Researcher: The target is the bacterial protein YhbS, a putative N-acetyltransferase: MREMRIRPARAADAGAITELVHASSAYQGGYASILDGYEVTGAQVEATVTFLAEDDAGDVVGCYSLVPGDAELDLLFVADAAQGTGLGARLVRHMLERARELGLTSVRVVSHPPAEGFYRRTGAVRVGTVPAKPPKVPYERPELRWNLVADRTGDVFV

The starting design is a 92-residue minibinder: QALFEETPDGRIIFPVRAPAEFRQFLLVELFRLRKAKREEGSEPTPEELVAAAAIALERYRRAVEGRGPFDRRVVFPSREALVEALLELYTQ

In silico complex, binder last:
């Protein structure tokens, strides 16, 4: 069983996160253009709430970036080798905990279309569709939301 | 309404409570600009960079209203120096 540790990203991790993003096979074919020239910068890491997952060898195998002012999950990636381990769901759970600590009442995500089912399984609800924005994003994307506010019975909708 | 000042000798002054607090708001606005420009496939203009800094100052001062005086200054010797510094933060 691989051990995976989630820790805060530092500005110096920006290169490793960029490598994780570009090594992913999730954005192949007609989806690839969204990542053309995509770079995570040290400034971006400092501007956001960004966490990464490391394996036993210290390699970055996952990350997420939460933008609190926008109540938005901006980025979520899991290395191909770490697929099927539950790491993605663990990262979402970790992100939602951070969002609650920051006082957010919801978090939105604009989903890569093949990932919609994953987000729904973590408790997000589809709330709309983001139109295509060619040339970078020549396809529509689902918009989903996690609701973080407990109801009057104390139940938390996640 | 620009909350930063330009002096007659060309200095640009951001009145703040604490420079590190303002820097964080500036990084956030530059990230937002970078994300938008990336979707357009274009680079930011000097005007867009300065506008992001103005928005950052406005949002910062609103967020920390009532928490102390804005008696510190972040100072740039010219508009060109401000643009250069913003572009460096934008790309780092």
């Amino acid at each position: 069983m691989r051990e995976m540790r989630i820790r805060p990203a530092r500005a110096a991790d920006a290169g490793a996160i960029t490598e994780l993003v570009h090594a992913s096979s999730a954005y192949q074919g007609g989806y690839a253009s969204i990542l053309d020239g995509y770079e995570v910068t040290g400034a971006q890491v400092e501007a956001t709430v960004t966490f990464l997952a490391e394996d036993d060898a210290g390699d970055v195998v996952g990350c997420y970036s939460l933008v609190p002012g926008d109540a938005e999950l901006d980025l979520l990636f899991v290395a191909d080798a770490a697929q099927g381990t539950g790491l993605g769901a663990r990262l979402v759970r970790h992100m939602l905990e951070r969002a609650r600590e920051l006082g957010l009442t919801s978090v939105r995500v604009v989903s890569h279309p093949p990932a919609e089912g994953f987000y729904r399984r973590t408790g997000a609800v589809r709330v709309g569709t983001v139109p295509a924005k060619p040339p970078k994003v020549p396809y529509e994307r689902p918009e989903l939301r996690w609701n973080l506010v407990a109801d009057r019975t104390g139940d938390v909708f996640v | 309404q620009a909350l930063f000042e330009e002096t007659p000798d060309g200095r640009i002054i951001f009145p703040v409570r604490a420079p590190a607090e303002f820097r964080q708001f500036l990084l956030v606005e530059l990230f937002r600009l970078r994300k938008a420009k990336r979707e357009e496939g274009s680079e930011p203009t000097p005007e867009e960079l300065v506008a992001a800094a103005a928005i950052a100052l406005e949002r910062y001062r609103r967020a920390v209203e009532g928490r102390g005086p804005f008696d510190r200054r972040v100072v740039f010797p010219s508009r060109e120096a401000l643009v250069e510094a913003l572009l460096e933060l934008y790309t780092q």

Where do they meet?

Modeller: Mostly along the binder's first helix. It lies across a target helix bearing Ala43, Gln44, Glu46 and Ala47, passes Val67 and the acidic Asp70, Glu72 and Asp74, and reaches the target's Ile34 to Glu39 stretch and the loop holding Lys133 and Lys136. Nothing here comes from an assay: the structures and all effects on binding are computed.

Researcher: Is arginine in place of the binder's Leu89 tolerated without loss of affinity?

Modeller: No, the predicted loss is large. Leu89, on the third helix, only grazes the target's Ala43, yet the mutant has no reliable docked position. So small a contact hardly explains that; perhaps the leucine supports the binder's own fold. The starting sequence remains our working design.

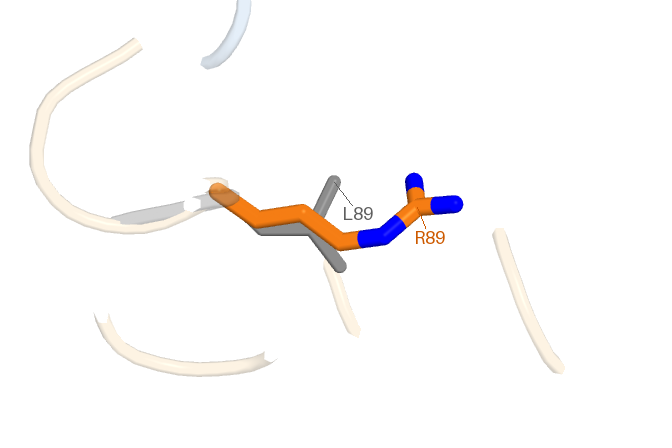
Arginine (orange) in place of Leu89 (gray), overlaid on the earlier pose, with no target residue (blue in close-ups) near enough to draw. In every panel, a dashed line is a polar contact in that particular model; the text goes by what most predictions agree on, which may be fewer bonds.

Researcher: True or false: with tyrosine in place of Arg38, the binder holds the target less tightly.

Modeller: False; it is predicted to bind more tightly. The arginine hydrogen-bonds to the backbone of the target's Ile34 and Asp36 and rests against the target's own Tyr38, but brings a positive charge close to Lys136. Tyrosine keeps those interactions and also packs against Ile34 and Lys136, plausibly turning repulsion into useful contact. Although the binder's Gln92 slips off Ala43, this becomes the working design.

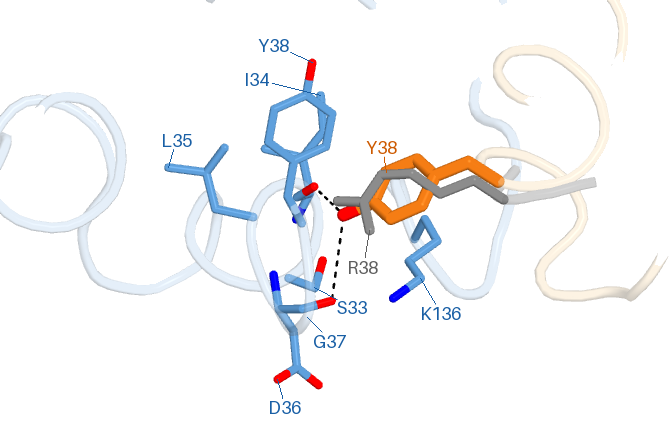
Tyrosine in place of the binder's Arg38, with target residues Ser33 to Tyr38 and Lys136.

Researcher: Does isoleucine in place of Val28 make this a weaker binder?

Modeller: Yes, weaker in the model, so valine stays. Both side chains sit against the target's Ala47, but in the mutant the binder's Phe31 loses touch with that alanine. The extra methyl group may disturb a close fit.

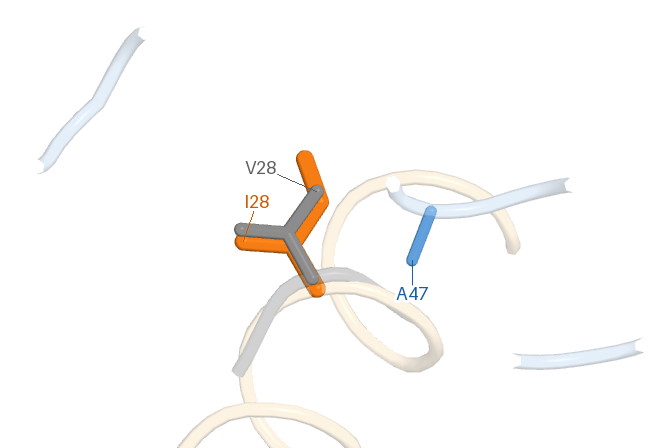
Isoleucine in place of Val28, beside the target's Ala47.

Researcher: What are glutamates in place of the binder's Arg72 and Pro77 likely to do to binding?

Modeller: Likely enhance it, and both join the working design. Position 72 is on a strand and 77 in a loop, and neither makes lasting contact with the target before or after. The binder's Leu27 gains packing against Ala43, but the cause of the improvement is unclear, and neither mutation can be credited alone.

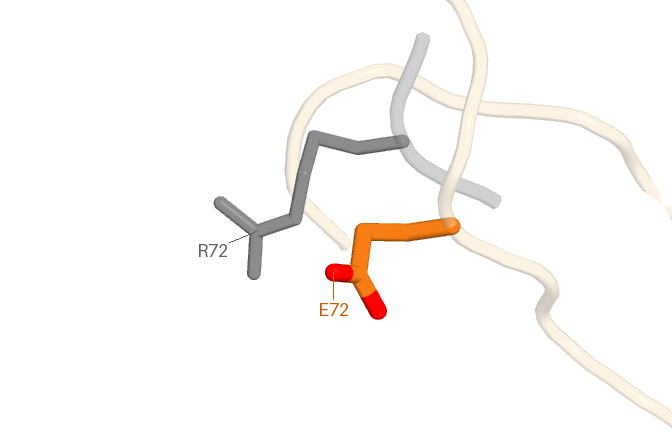
Glutamate in place of the binder's Arg72, with no target residue near enough to draw.

Researcher: Does threonine in place of Val28 reduce affinity?

Modeller: Yes, computed affinity decreases, and we keep valine. Threonine has a similar shape but trades a methyl for a hydroxyl, and it only brushes the target's Ala47. That nonpolar contact seems to matter more than the packing gained between the binder's Glu39 and the target's Lys133.

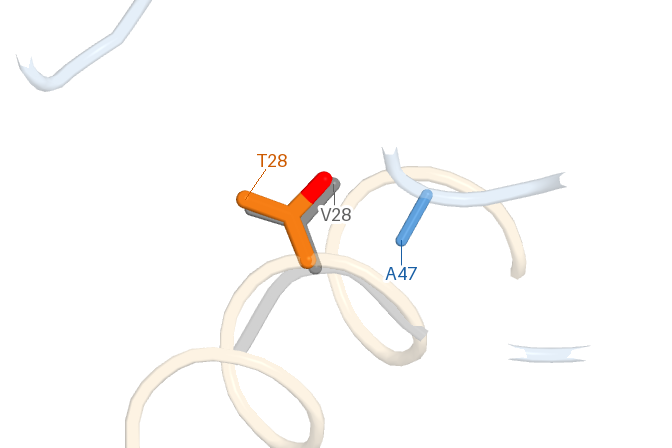
Threonine in place of Val28, beside the target's Ala47.

Researcher: Is phenylalanine in place of Val28 tolerated?

Modeller: No, much affinity is predicted to be lost, so it is dropped. The ring leaves the target's Ala47 for Val67 and Gly69, while the binder's Leu27 shifts from Ala43 to Ala47. Taken with isoleucine and threonine, this suggests a spot that needs something both small and nonpolar.

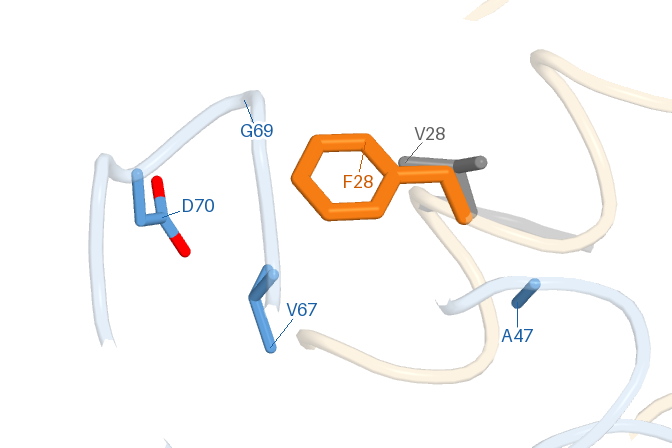
Phenylalanine in place of Val28, with the target's Ala47, Val67, Gly69 and Asp70.

Researcher: True or false: the mutant with tyrosine in place of Phe31 binds less tightly than the working design.

Modeller: True, by the prediction, so Phe31 stays. Its ring nestles among the target's Gln44, Ala47, Thr48 and Val67. Tyrosine gains a hydrogen bond to Asp74 but gives up Ala47 and Val67. The new bond apparently does not repay the lost hydrophobic packing.

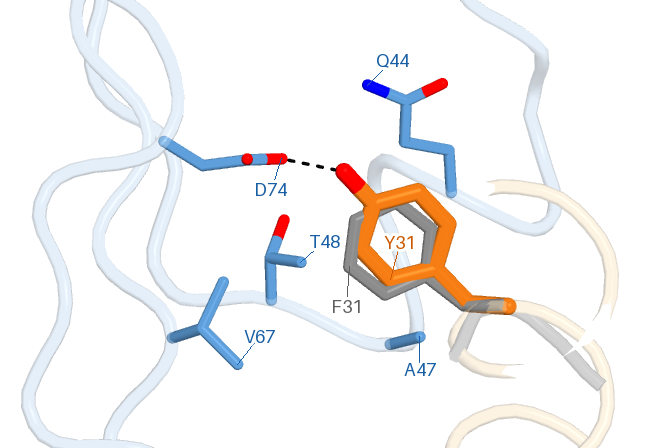
Tyrosine in place of Phe31, with the target's Gln44, Ala47, Thr48, Val67 and Asp74.

Researcher: Does tyrosine in place of the binder's Glu39 weaken binding?

Modeller: No, the model has it stronger, and the working design takes it on. The glutamate forms salt bridges with the target's Lys133 and Arg141; tyrosine instead lies against Ile34 and Val137. Surface salt bridges compete with water and often contribute little, so covering nonpolar side chains may be worth more here.

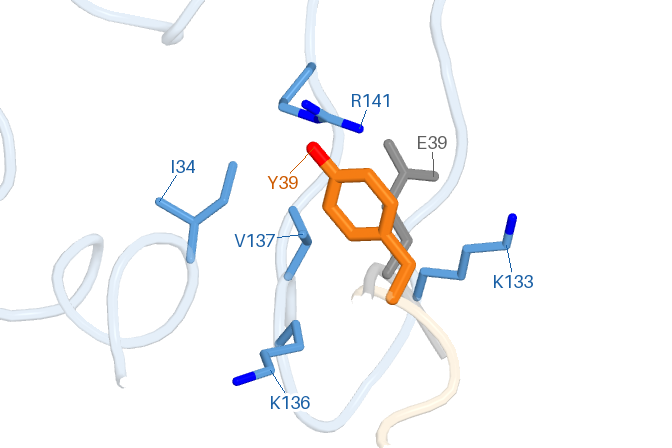
Tyrosine in place of the binder's Glu39, with the target's Ile34, Lys133, Lys136, Val137 and Arg141.

Researcher: What's glutamate in place of the binder's Tyr38 likely to do?

Modeller: Likely diminish binding severely, so tyrosine stays. The model cannot place this mutant with any certainty. A negative charge might seem to suit the target's Lys136, but glutamate lacks the ring that packs against Lys136 and the target's Tyr38, and it cannot donate hydrogen bonds as arginine and tyrosine can. The target's nearby Asp36 may also repel it.

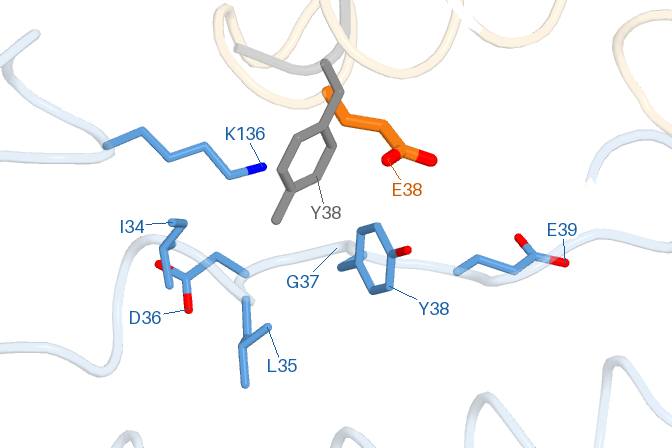
Glutamate in place of the binder's Tyr38, with target residues Ile34 to Glu39 and Lys136.

Researcher: Do methionine in place of Arg32 and proline in place of Lys35 reduce affinity?

Modeller: Yes, predicted affinity falls sharply, and neither is kept. Arg32 pairs with the target's Asp70, and Lys35 with Glu72 and Asp74; the mutant has no dependable binding pose. Both positive charges facing this acidic patch are gone, and proline tends to break helices, but the blame cannot be divided.

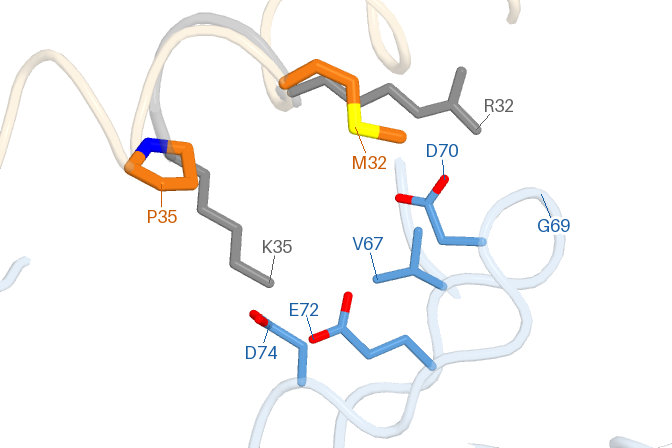
Methionine and proline in place of Arg32 and Lys35, overlaid on the earlier pose near the target's Asp70, Glu72 and Asp74.

Researcher: Is leucine in place of Arg34 tolerated?

Modeller: No, some affinity is lost in the model, and we leave it out. The arginine hydrogen-bonds to the target's Gln44 and to the backbone of the target's Glu39. Leucine's shorter, nonpolar side chain can form neither bond and finds no lasting contact instead.

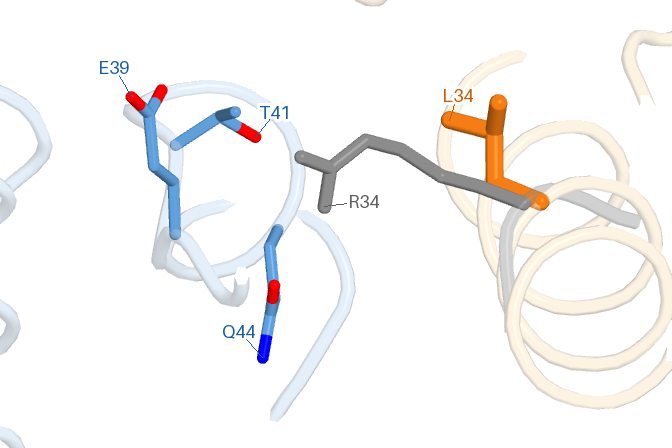
Leucine in place of Arg34, with the target's Glu39, Thr41 and Gln44.

Researcher: True or false: lysine in place of Arg34 loosens binding.

Modeller: True, it is expected to bind less tightly, so arginine stays. Lysine keeps the charge but makes neither hydrogen bond, merely skimming the target's Thr41. The binder's Leu27, Phe31 and Gln92 also lose their respective contacts with Ala43, Val67 and Gly42. The position seems to need the reach and multiple donors of arginine's guanidinium group.

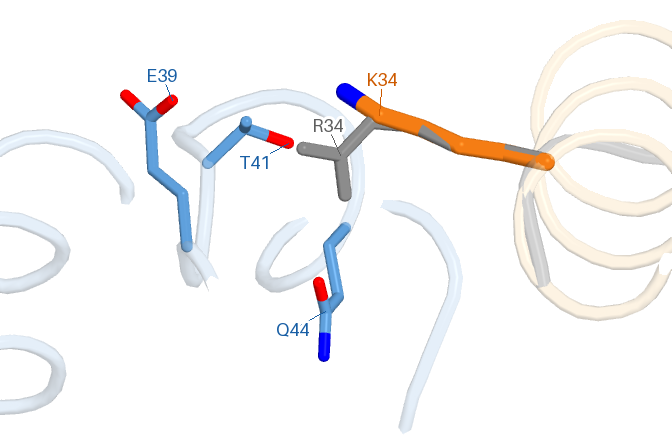
Lysine in place of Arg34, with the target's Glu39, Thr41 and Gln44.

Researcher: Does asparagine in place of Phe31 make a weaker binder?

Modeller: Yes, a weaker one is predicted, and it is set aside. Asparagine still meets the target's Gln44 and Ala47 but not Thr48 or Val67. The binder's Arg34 also loses both hydrogen bonds, and its Tyr39 comes off Ile34. Phenylalanine's hydrophobic ring probably helps seat the helix for its neighbours.

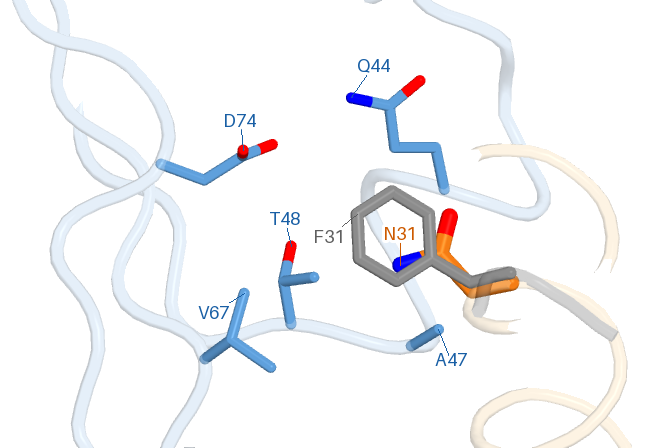
Asparagine in place of Phe31, with the target's Gln44, Ala47, Thr48, Val67 and Asp74.

Researcher: What's glutamate in place of Lys35 likely to do to binding?

Modeller: Likely diminish it greatly, so lysine stays. The salt bridges to the target's Glu72 and Asp74 depend on a positive charge, and no convincing complex emerges with it reversed. Repulsion among the carboxylates is a reasonable explanation.

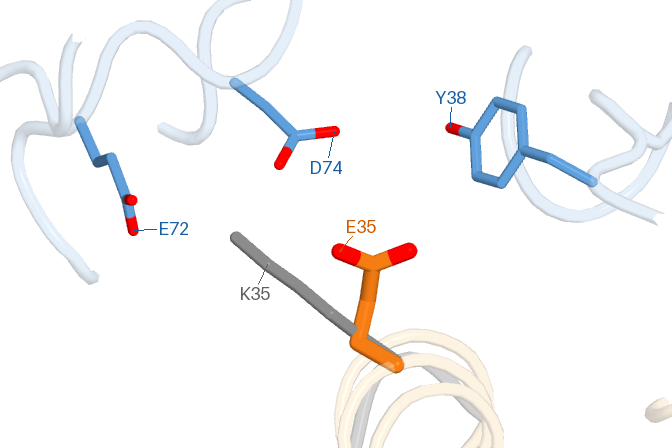
Glutamate in place of Lys35, with the target's Tyr38, Glu72 and Asp74.

Researcher: Do isoleucine in place of Gln24 and leucine in place of Lys35 reduce affinity?

Modeller: Yes, the computed drop is steep, and both are discarded. Gln24 hydrogen-bonds to the backbone of the target's Glu46, and Lys35 bridges Glu72 and Asp74. Nonpolar side chains can do neither, and the mutant's placement is uncertain. This fits a need for positive charge at 35, though the Gln24 mutation may contribute.

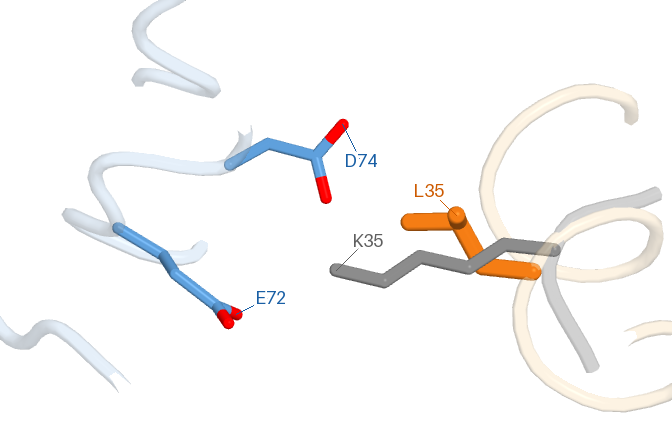
Leucine in place of Lys35, with the target's Glu72 and Asp74.

Researcher: Are isoleucine in place of Leu27 and phenylalanine in place of Val28 tolerated together?

Modeller: No, the predicted loss is large, and the working design stands. Ile27 keeps leucine's contacts with the target's Ala43 and Ala47 and adds Glu46, while Phe28 again abandons Ala47 for Val67. The binder's Gln24 loses its hydrogen bond to Glu46, and Arg34 its bond to Gln44. Phe28 is very costly on its own, so this says little about Ile27.

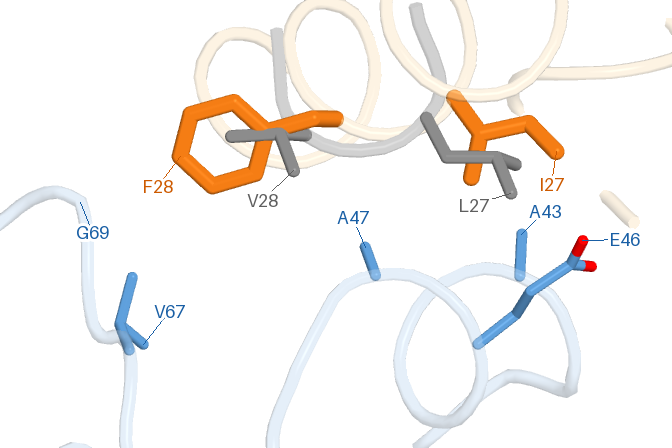
Isoleucine and phenylalanine in place of Leu27 and Val28, with the target's Ala43, Glu46, Ala47, Val67 and Gly69.

Researcher: True or false: tyrosine in place of Phe31, with serine in place of Arg34, binds less tightly.

Modeller: True, far less tightly in the model, so neither is adopted. Tyr31 hydrogen-bonds to the target's Gln44 and Asp74 but again misses Val67. Serine makes no lasting contact, forfeiting arginine's bonds to the target's Glu39 and Gln44. Tyrosine alone costs less, which suggests that losing Arg34 adds to the damage.

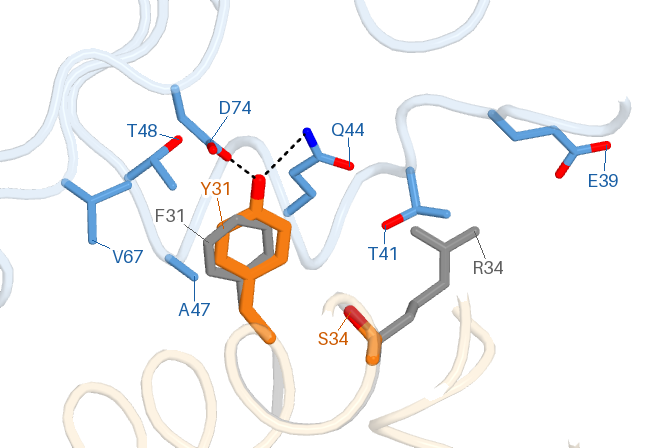
Tyrosine and serine in place of Phe31 and Arg34, with target residues including Glu39, Gln44, Val67 and Asp74.

Researcher: Does histidine in place of Leu27 make this a weaker binder?

Modeller: Yes, it is predicted to be much weaker, and leucine stays. Leucine covers the target's Ala43 and Ala47, whereas histidine only skims them and Glu46. The binder's Arg23 also loses its salt bridge to Glu46, and Phe31 its contact with Ala47. A flat, polar ring seems a poor match for these methyl groups.

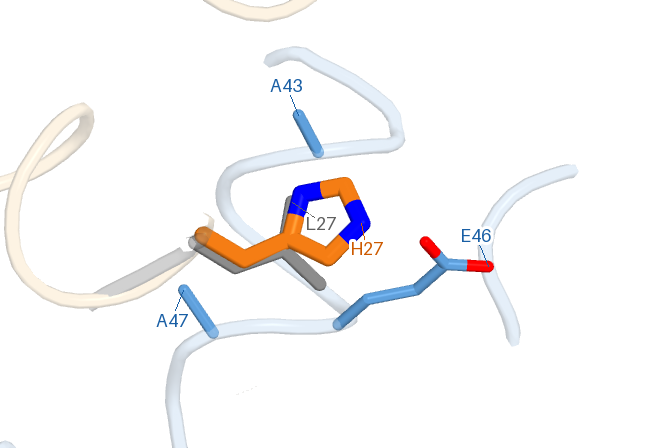
Histidine in place of Leu27, with the target's Ala43, Glu46 and Ala47.

Researcher: Which design is best overall?

Modeller: The one with tyrosines in place of Arg38 and Glu39 and glutamates in place of Arg72 and Pro77. It is predicted to bind far better than the start, with a confidently modelled interface. Its sequence is: QALFEETPDGRIIFPVRAPAEFRQFLLVELFRLRKAKYYEGSEPTPEELVAAAAIALERYRRAVEGRGPFDERVVFESREALVEALLELYTQ

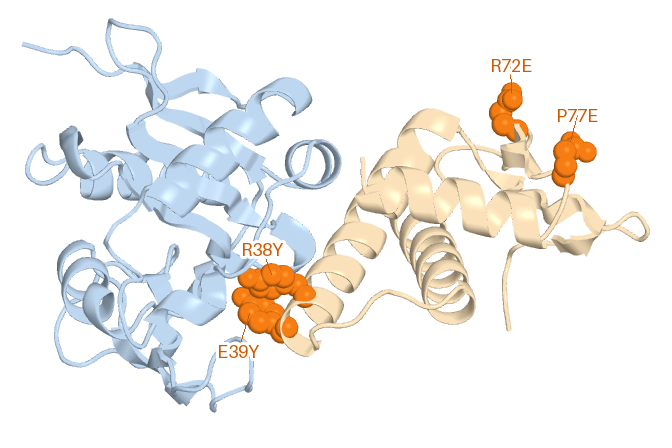
The final complex, with the target pale blue, the binder pale orange and side chains that differ from the start as orange spheres.

Researcher: So what does this target want from a binder?

Modeller: The predictions favor a helix with a closely fitted hydrophobic middle: Leu27 over the target's Ala43 and Ala47, a small Val28 against Ala47, and Phe31 reaching Thr48 and Val67. Beyond that, they favor Arg34 for hydrogen bonds to the target's Gln44 and Glu39 backbone, Lys35 facing Glu72 and Asp74, and tyrosines at 38 and 39 against the target's Ile34, Tyr38, Lys136 and Val137. The binder's Arg23, Gln24, Arg32 and Gln92 add polar contacts, though their individual worth is untested, and the glutamates at 72 and 77 are supported only as a pair.

The predictions argue against polar groups at 27, 28 or 31, extra bulk at 28, shorter side chains at 34, losing the positive charge at 35, glutamate at 38, and arginine at 89.